Interviewer: The target is the plasmid stabilization system protein from Salegentibacter: MGFSLKINSSAQLDLKSAIDWYESKQFGLGKRFLNDFENTLIQIQSNPYIFQLENNSRNALLDIFPYLVIFEIDYQEIIILAIFNTHQNPTKKP

The starting nanobody is: QLQLVETGGGLVKPGGSLRLSCVVSGFWDSILEMAWVRQAPGKELEWVSSIFRLIDYAYYEDSVKGRFTISTDNAKNTLYLQMSSLKPEDTAVYYCARLRPPGDGPVIDHWGQGTQVTVSS

Folding the sequences together gives this model.
């Protein structure tokens, strides 16, 4: 009925690390980061094609936290390829 | 159509253990966050534990930390709650639930019929 969601292994690790890092800075901040990420996934899931296709993948920004979600669409499956902190060293950008 | 079916409840003595199961029919791979909630007789619904399924990241209400463990088995489309060191105040009907993202607050958009857990000497 809708798109299924997958997060590849490296993105899973990066996501867990980001949650833990924010939680280490303030109690509950990691959950707020995860909530922002979840809301972004819901936006992607509801209409993934509105995100511009670029080099075989698509990007979505989180609303609150400075992160970019990189994903691709494979039929009825959305695959989260990476998450990226937009305030880190520019040389880490895809 | 999404259906959630809880099992594993029962009568247990204080200090005992139970494992609750919730089998999900339909759309498991699109589910983001699931939870266990409970309701004791005459009391309001209480959140117990949540899990973000895609990376198995779990959260617990303070009174159950260290005693309860939430988990999933993606091959069986099943959510679990392993309960140990059970106390009489854990007596409730336990519901498996799918949560909407917290942008609108913690909202249950689907839940099961529940399974009774009774902790009594």
């Amino acid at each position: 009925m809708g798109f299924s969601l997958k997060i590849n292994s490296s993105a899973q690790l990066d996501l867990k690390s980001a949650i833990d890092w924010y939680e280490s800075k303030q109690f509950g901040l990691g959950k707020r980061f995860l909530n922002d990420f979840e809301n972004t996934l819901i936006q992607i899931q509801s209409n993934p094609y509105i995100f511009q296709l670029e080099n075989n993948s698509r990007n979505a920004l989180l609303d609150i936290f400075p992160y970019l979600v990189i994903f691709e669409i494979d039929y009825q499956e959305i695959i989260i390829l990476a998450i990226f902190n937009t305030h880190q060293n520019p040389t880490k950008k895809p | 159509q999404l259906q959630l079916v809880e099992t594993g409840g029962g009568l247990v003595k204080p200090g005992g253990s139970l494992r609750l199961s919730c089998v999900v029919s339909g759309f498991w791979d699109s589910i983001l966050e699931m939870a266990w909630v409970r309701q004791a007789p005459g009391k309001e619904l209480e959140w117990v534990s949540s899990i973000f399924r895609l990376i198995d990241y779990a959260y617990y209400e303070d009174s159950v930390k260290g005693r309860f463990t939430i988990s999933t088995d993606n091959a069986k489309n099943t959510l679990y709650l392993q309960m140990s060191s059970l106390k009489p105040e854990d007596t409730a009907v336990y519901y498996c639930a799918r949560l909407r993202p917290p942008g609108d607050g913690p909202v249950i958009d689907h839940w099961g019929q529940g399974t009774q857990v009774t902790v009594s000497s």

Designer: Every structure and binding outcome here is computed rather than measured.

Interviewer: Numbering sequentially along each chain, binder Leu54 in CDR2 rests against target Leu5 and Ile7. Does Leu54→Ile hurt binding?

Designer: Yes, it hurts predicted binding. Ile54 keeps target Ile7, which binder Ile55 now also touches, but loses target Leu5. Branching closer to the backbone probably suits this hydrophobic strand less well.

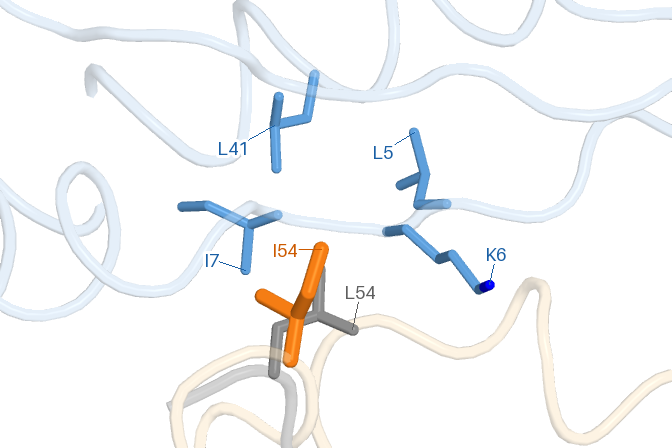
Leu54→Ile, with the old side chain gray, the new one orange, and target Leu5, Ile7 and Leu41 blue. In every panel, a dashed line is a polar contact in that particular model; a bond that most other predictions lack is treated as absent in the text.

Interviewer: Binder Phe27 in CDR1 touches target Met1. Binder Ile55 in CDR2 lies against target Gln12, Leu15 and Lys16, with a backbone hydrogen bond to the last. Would Phe27→Lys/Ile55→Trp be an upgrade?

Designer: No, a large predicted downgrade, with no reliable bound arrangement. Tryptophan may be too bulky beside that helix, or lysine may give up a useful nonpolar contact. The two effects cannot be separated.

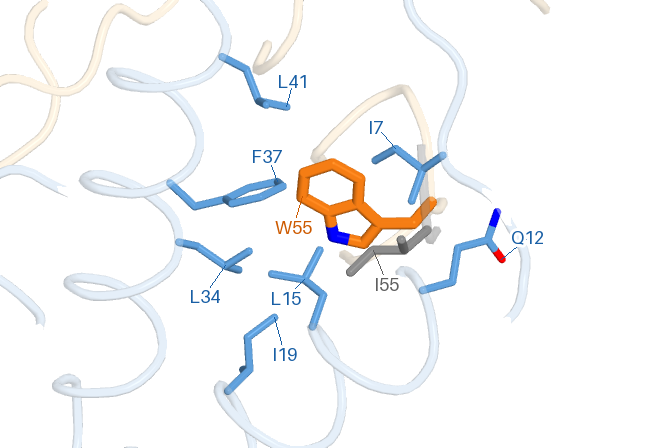
Ile55→Trp near target Ile7, Gln12, Leu15 and Ile19.

Interviewer: Binder Leu32 in CDR1 sits among target Leu5, Glu38, Leu41 and Ile42. If the current lead acquires Leu32→Lys, which way does binding move?

Designer: Sharply downward in the prediction, which cannot place the binder with confidence. Despite the nearby glutamate, this patch is mostly hydrophobic, and burying a charge there is probably costly.

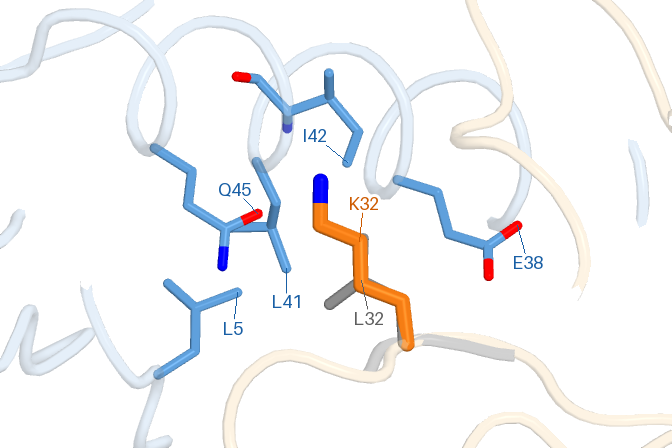
Leu32→Lys laid onto the earlier pose, with target Leu5, Glu38, Leu41 and Ile42.

Interviewer: Binder Phe52 in CDR2 nestles against target Leu34, Phe37 and Glu38. How does Phe52→Tyr fare?

Designer: It is predicted to fare far worse, and no convincing complex emerges. Tyrosine adds only a hydroxyl, so the ring probably occupies a snug site with no room or hydrogen-bond partner for that group.

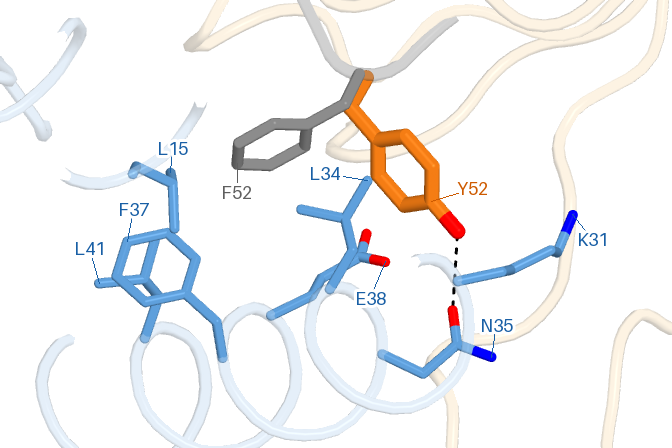
Phe52→Tyr beside target Leu34, Phe37 and Glu38.

Interviewer: I'm considering ordering Glu33→Ser/Tyr57→Arg. Binder Glu33 in CDR1 forms a salt bridge with target Lys31 but touches the like-charged Glu38. Binder Tyr57 in CDR2 contacts target Ile19 and hydrogen-bonds to Asp20. Better or worse?

Designer: Worse; predicted binding drops steeply, leaving the new contacts uncertain. Arginine might seem suited to an aspartate, but it may not replace the ring's packing. Losing the salt bridge could also contribute.

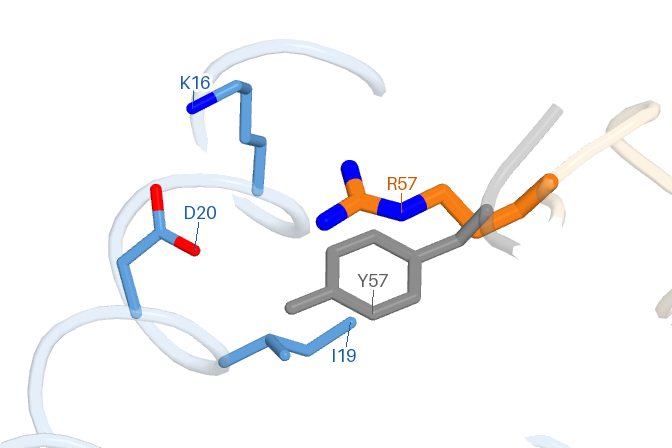
Tyr57→Arg with target Lys16, Ile19 and Asp20.

Interviewer: Binder Pro102 in CDR3 leans on target Asn35. Does Pro102→Arg hurt binding?

Designer: No, it is predicted to help, and this mutant becomes the current lead. The Arg102 backbone hydrogen-bonds to target Asn35, which binder Pro101 now also touches. Elsewhere, binder Glu33 loses its salt bridge and Ile55 its backbone hydrogen bond. Proline has no backbone NH to donate, so the gain may come from removing proline more than from adding arginine.

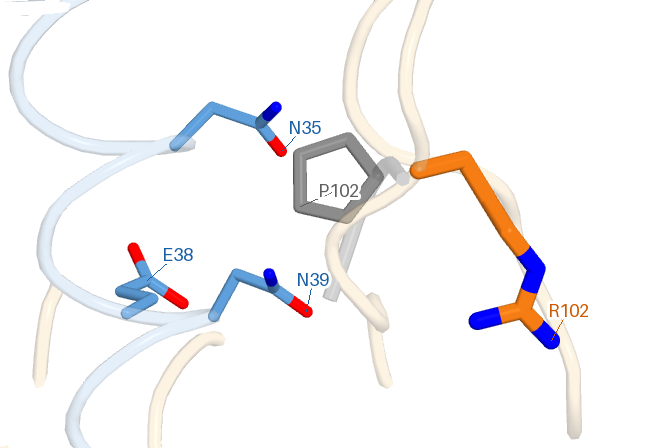
Pro102→Arg with target Asn35, Glu38 and Asn39.

Interviewer: Binder Leu54 touches target Leu5 and Ile7, while binder Pro101 in CDR3 covers target Asn35, Glu38, Asn39 and Ile42. Suppose someone swaps in Leu54→Val/Pro101→Leu. Is that an upgrade?

Designer: No, a major downgrade in modelled binding, and the binder shifts. Val54 now meets target Gln12, and Leu101 meets target Glu38, Leu41 and Ile42. Binder Leu32 loses target Glu38 and Ile42, while binder Tyr57 picks up target Lys31 and Leu34. Both substitutions are nonpolar, so the trouble is probably shape.

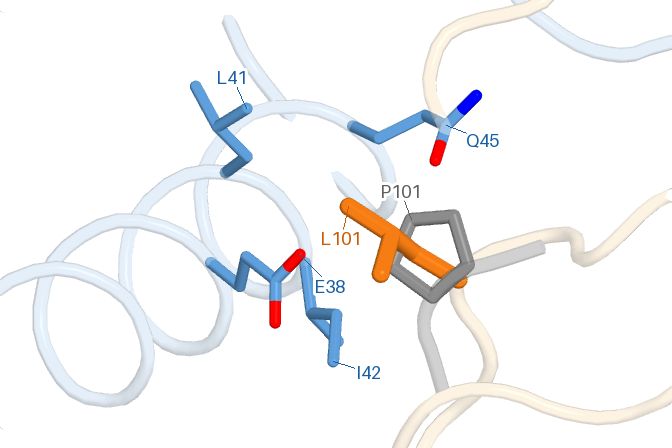
Pro101→Leu, with the old binder laid onto the new pose, near target Glu38, Leu41 and Ile42.

Interviewer: Binder Leu32 contacts target Glu38, Leu41 and Ile42, and binder Gly105 in CDR3 just grazes target Asn35. Where would Leu32→Trp/Gly105→Lys move binding?

Designer: Probably nowhere; the prediction stays flat, so the current lead stands. Trp32 lies on target Leu41, Ile42 and Gln45, and Lys105 remains at the fringe. Binder Tyr59 gains target Ile19, and binder Gly103 a backbone hydrogen bond to target Asn35. Position 32 seems to accept a larger hydrophobic group, though added contacts need not bring a net benefit.

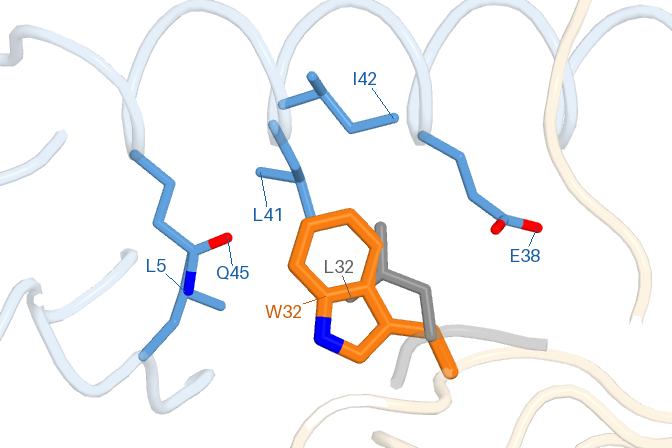
Leu32→Trp among target Leu5, Leu41, Ile42 and Gln45.

Interviewer: Binder Ile55 sits against target Gln12, Leu15 and Lys16. How does Ile55→Glu fare?

Designer: Far worse, by prediction, with no dependable placement. Any attraction to target Lys16 is probably outweighed by stripping water from a carboxylate beside Leu15.

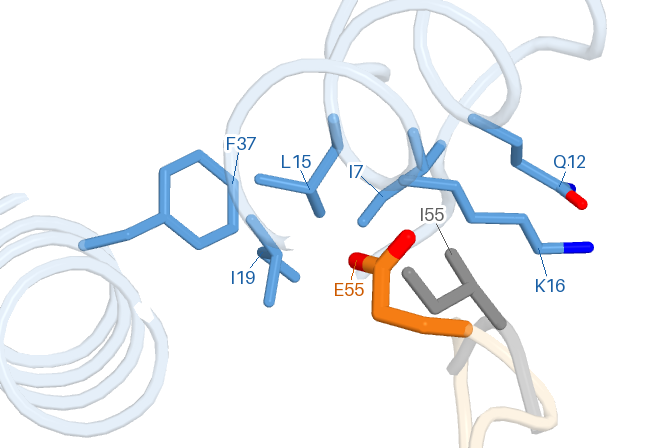
Ile55→Glu laid onto the earlier pose, with target Gln12, Leu15 and Lys16.

Interviewer: Binder Ser30 in CDR1 has no lasting contact, Glu33 presses on target Glu38, and the binder's Arg102 backbone bonds to target Asn35. If I order Ser30→Asp/Glu33→Ser/Arg102→Ser, should I expect better or worse?

Designer: Better; predicted binding improves, and this becomes the current lead. Asp30 has no steady partner, Ser33 hydrogen-bonds to target Glu38, and Ser102 keeps the backbone bond. Binder Leu32 regains target Leu5, and binder Pro106 reaches target Asn35.

Trading charge repulsion for a hydrogen bond is a plausible cause, though no substitution is isolated. The result also suggests that arginine is dispensable at 102, and casts suspicion on Tyr57→Arg in its earlier pairing with Glu33→Ser.

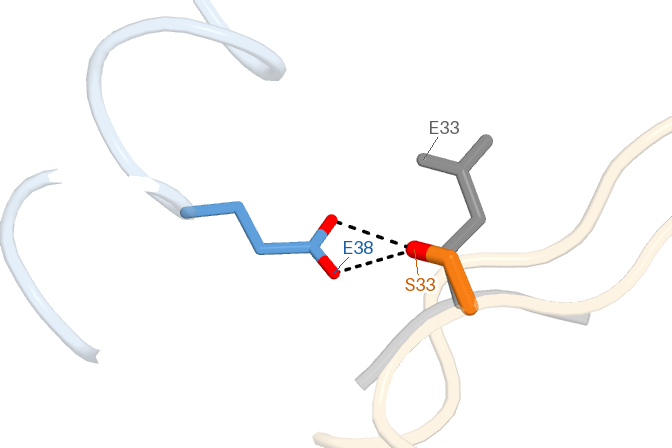
Glu33→Ser beside target Glu38.

Interviewer: Binder Ser33 bonds to target Glu38, binder Ile55 touches target Gln12, Leu15 and Lys16, and binder Pro101 lies along the target helix from Asn35 to Ile42. Does Ser33→His/Ile55→Asp/Pro101→Thr hurt?

Designer: Yes, it badly hurts predicted binding, and the binder lands elsewhere. His33 brushes target Gln88, Asp55 touches target Trp21 and hydrogen-bonds to His87, and Thr101 meets target Leu61. These contacts probably reflect loss of the original fit more than a useful new site.

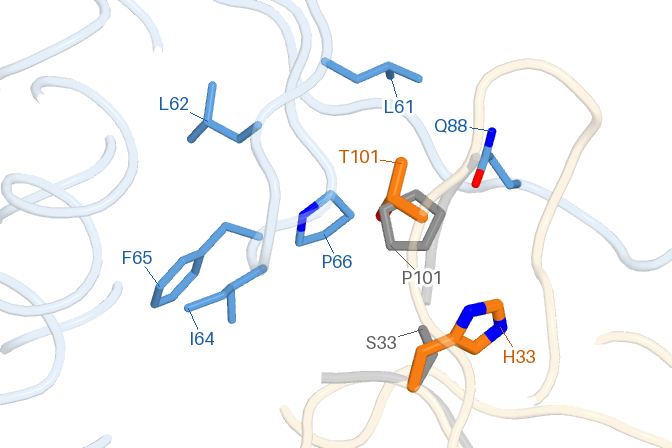
Pro101→Thr and Ser33→His, with the old binder laid onto the new pose, near target Leu61, Phe65 and Gln88.

Interviewer: Binder Tyr59 in CDR2 covers target Gly30, Lys31 and Leu34, hydrogen-bonding to the Gly30 backbone. Binder Ser33 and Pro106 meet target Glu38 and Asn35, respectively. Would Ser33→Val/Tyr59→Trp/Pro106→His be an upgrade?

Designer: No, a steep computed downgrade. Val33 touches target Glu38 without the hydrogen bond, though His106 supplies one. Trp59 keeps target Lys31 and Leu34 but loses Gly30, and binder Tyr57 loses target Lys16 and its bond to Asp20. New CDR1 contacts apparently cannot make up for the disturbed polar ones.

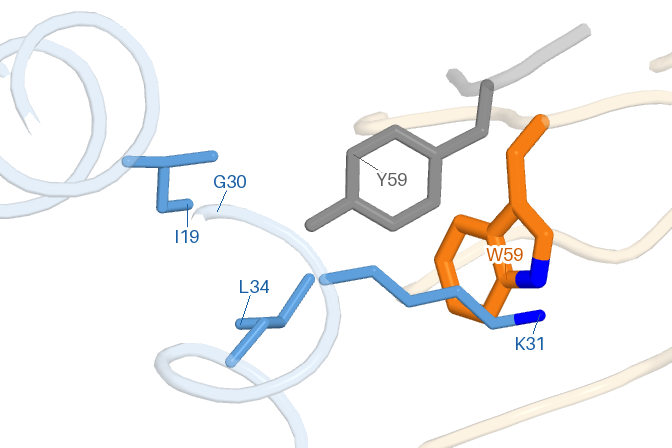
Tyr59→Trp with target Ile19, Gly30, Lys31 and Leu34.

Interviewer: Binder Phe52 still rests on target Leu34, Phe37 and Glu38. Which direction would Phe52→Asp take binding?

Designer: Far downward, the prediction says, and it offers no trustworthy pose. Aspartate probably leaves a hydrophobic hollow unfilled while bringing negative charge close to target Glu38.

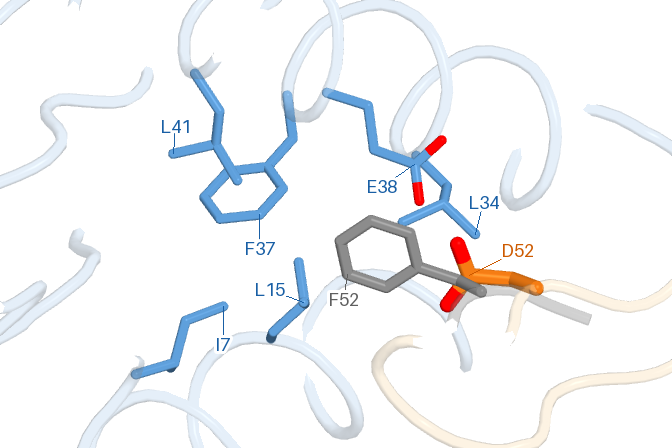
Phe52→Asp among target Leu34, Phe37, Glu38 and Leu41.

Interviewer: Binder Leu32 touches target Leu5, Glu38 and Ile42, binder Ser33 bonds to that glutamate, and binder Asp56 in CDR2 has no regular partner. How does Leu32→Arg/Ser33→Lys/Asp56→Asn fare?

Designer: It fares much worse in the prediction, with no settled complex. Positive charges near target Glu38 look attractive on paper, but arginine at 32 may pay the same burial cost as lysine. The other substitutions could share the blame.

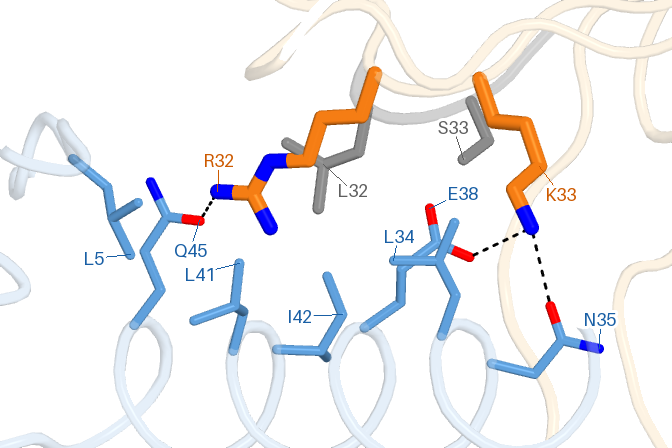
Leu32→Arg and Ser33→Lys with target Leu5, Glu38, Leu41 and Ile42.

Interviewer: I'm weighing an order for Phe52→Tyr/Tyr59→Gln/Ser102→Gln. Binder Phe52 meets target Leu34, Phe37 and Glu38; binder Tyr59 meets target Gly30, Lys31 and Leu34; and binder Ser102 bonds to target Asn35. Better or worse?

Designer: Worse; expected binding falls a long way. Tyr52 loses target Phe37, Gln59 retains only target Lys31, and binder Leu32 leaves target Leu5. Gln102 keeps the backbone bond, and binder Ile55 and Gly103 each gain one. Lost aromatic packing is the likely cause, especially as Phe52→Tyr alone is so damaging in the starting design.

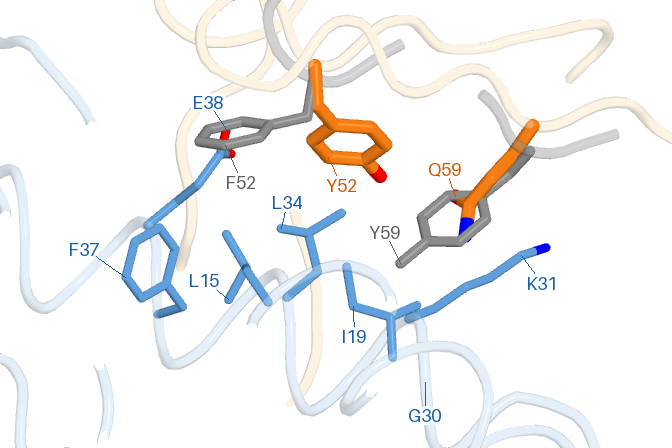
Phe52→Tyr and Tyr59→Gln with target Gly30, Lys31, Leu34 and Phe37.

Interviewer: Binder Pro101 fits against target Asn35, Glu38, Asn39 and Ile42. Does Pro101→Leu hurt on its own?

Designer: Yes, it severely hurts predicted binding, and the binder's position becomes uncertain. The compact ring probably both fits the helix surface and holds CDR3 in shape.

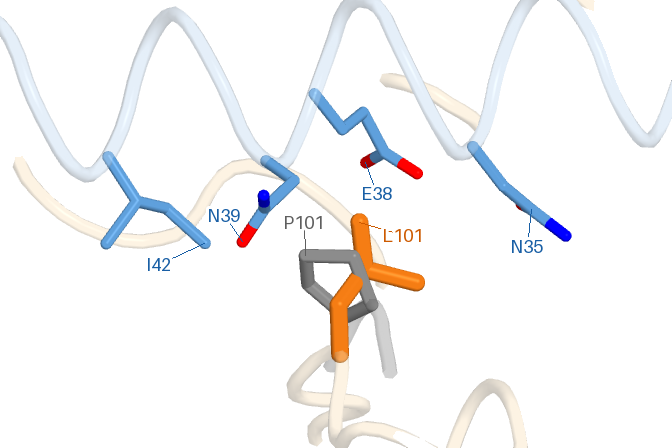
Pro101→Leu with target Asn35, Glu38, Asn39 and Ile42.

Interviewer: Suppose someone swaps in Leu32→Tyr/Ile55→Glu/Ser102→Arg. The leucine touches target Leu5, Glu38 and Ile42, the isoleucine touches target Gln12, Leu15 and Lys16, and the serine bonds to target Asn35. An upgrade?

Designer: No, a large predicted downgrade, without a credible pose. Glutamate at 55 is the main suspect, since it is harmful alone and arginine at 102 appears in an earlier lead. The effect of tyrosine at 32 remains unknown.

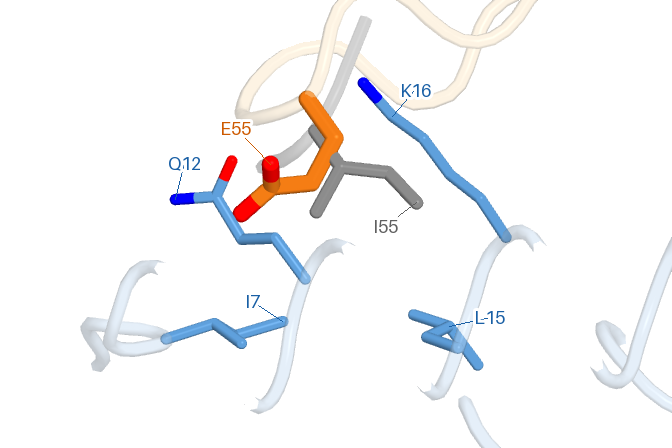
Ile55→Glu laid onto the earlier pose, beside target Ile7, Gln12, Leu15 and Lys16.

Interviewer: Neither binder Ile31 in CDR1 nor Asp56 in CDR2 consistently touches the target. If the current lead acquires Ile31→Val/Asp56→Ser, which way does binding move?

Designer: Upward, according to the prediction, making this the current lead. Neither new residue makes a steady contact. Binder Phe27 gains target Gly2, and binder Asp29 gains target Ser4 and a backbone hydrogen bond to Gln45. Binder Tyr59 loses its bond to target Gly30, and binder Pro106 leaves target Asn35. The loops may settle differently, but the contacts do not clearly explain the gain.

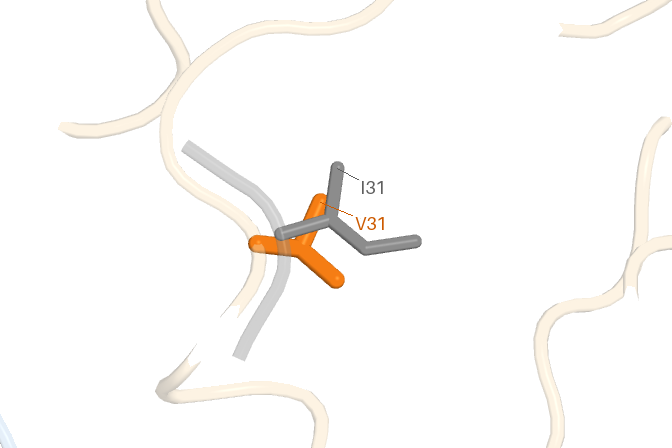
Ile31→Val, with no target residue close enough to be drawn.

Interviewer: Which design is best overall?

Designer: That one, carrying Ser30→Asp/Ile31→Val/Glu33→Ser/Asp56→Ser/Pro102→Ser. Its interface is confidently modelled, and it is predicted to bind far better than the start. Its sequence is: QLQLVETGGGLVKPGGSLRLSCVVSGFWDDVLSMAWVRQAPGKELEWVSSIFRLISYAYYEDSVKGRFTISTDNAKNTLYLQMSSLKPEDTAVYYCARLRPSGDGPVIDHWGQGTQVTVSS

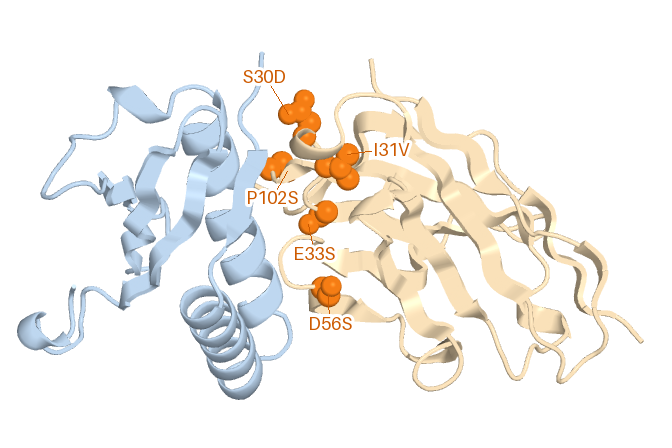
The final complex, with the target pale blue, the binder pale orange, and side chains that differ from the start as orange spheres.

Interviewer: What does this target want from a binder?

Designer: The predictions favor a closely fitted hydrophobic core. That means phenylalanine at binder position 52 against target Leu34 and Phe37, leucine at 54 against target Leu5 and Ile7, isoleucine at 55 against target Gln12 and Leu15, and proline at 101 along the target helix from Asn35 to Ile42. Binder position 32 suits leucine and seems to tolerate tryptophan.

Around that core, they favor keeping binder Tyr57 and Tyr59, with serine at 33 bonding to target Glu38 and a non-proline residue at 102 whose backbone can bond to target Asn35. The evidence for 33, 57 and 59 comes only from combined substitutions, as does that for valine at 31 and serine at 56.

They disfavor charges at binder positions 32, 52 and 55, even with an opposite charge nearby, and leucine at 101. Even conservative core substitutions such as Phe52→Tyr and Leu54→Ile lower predicted binding, while the predicted gains all come from around the edge.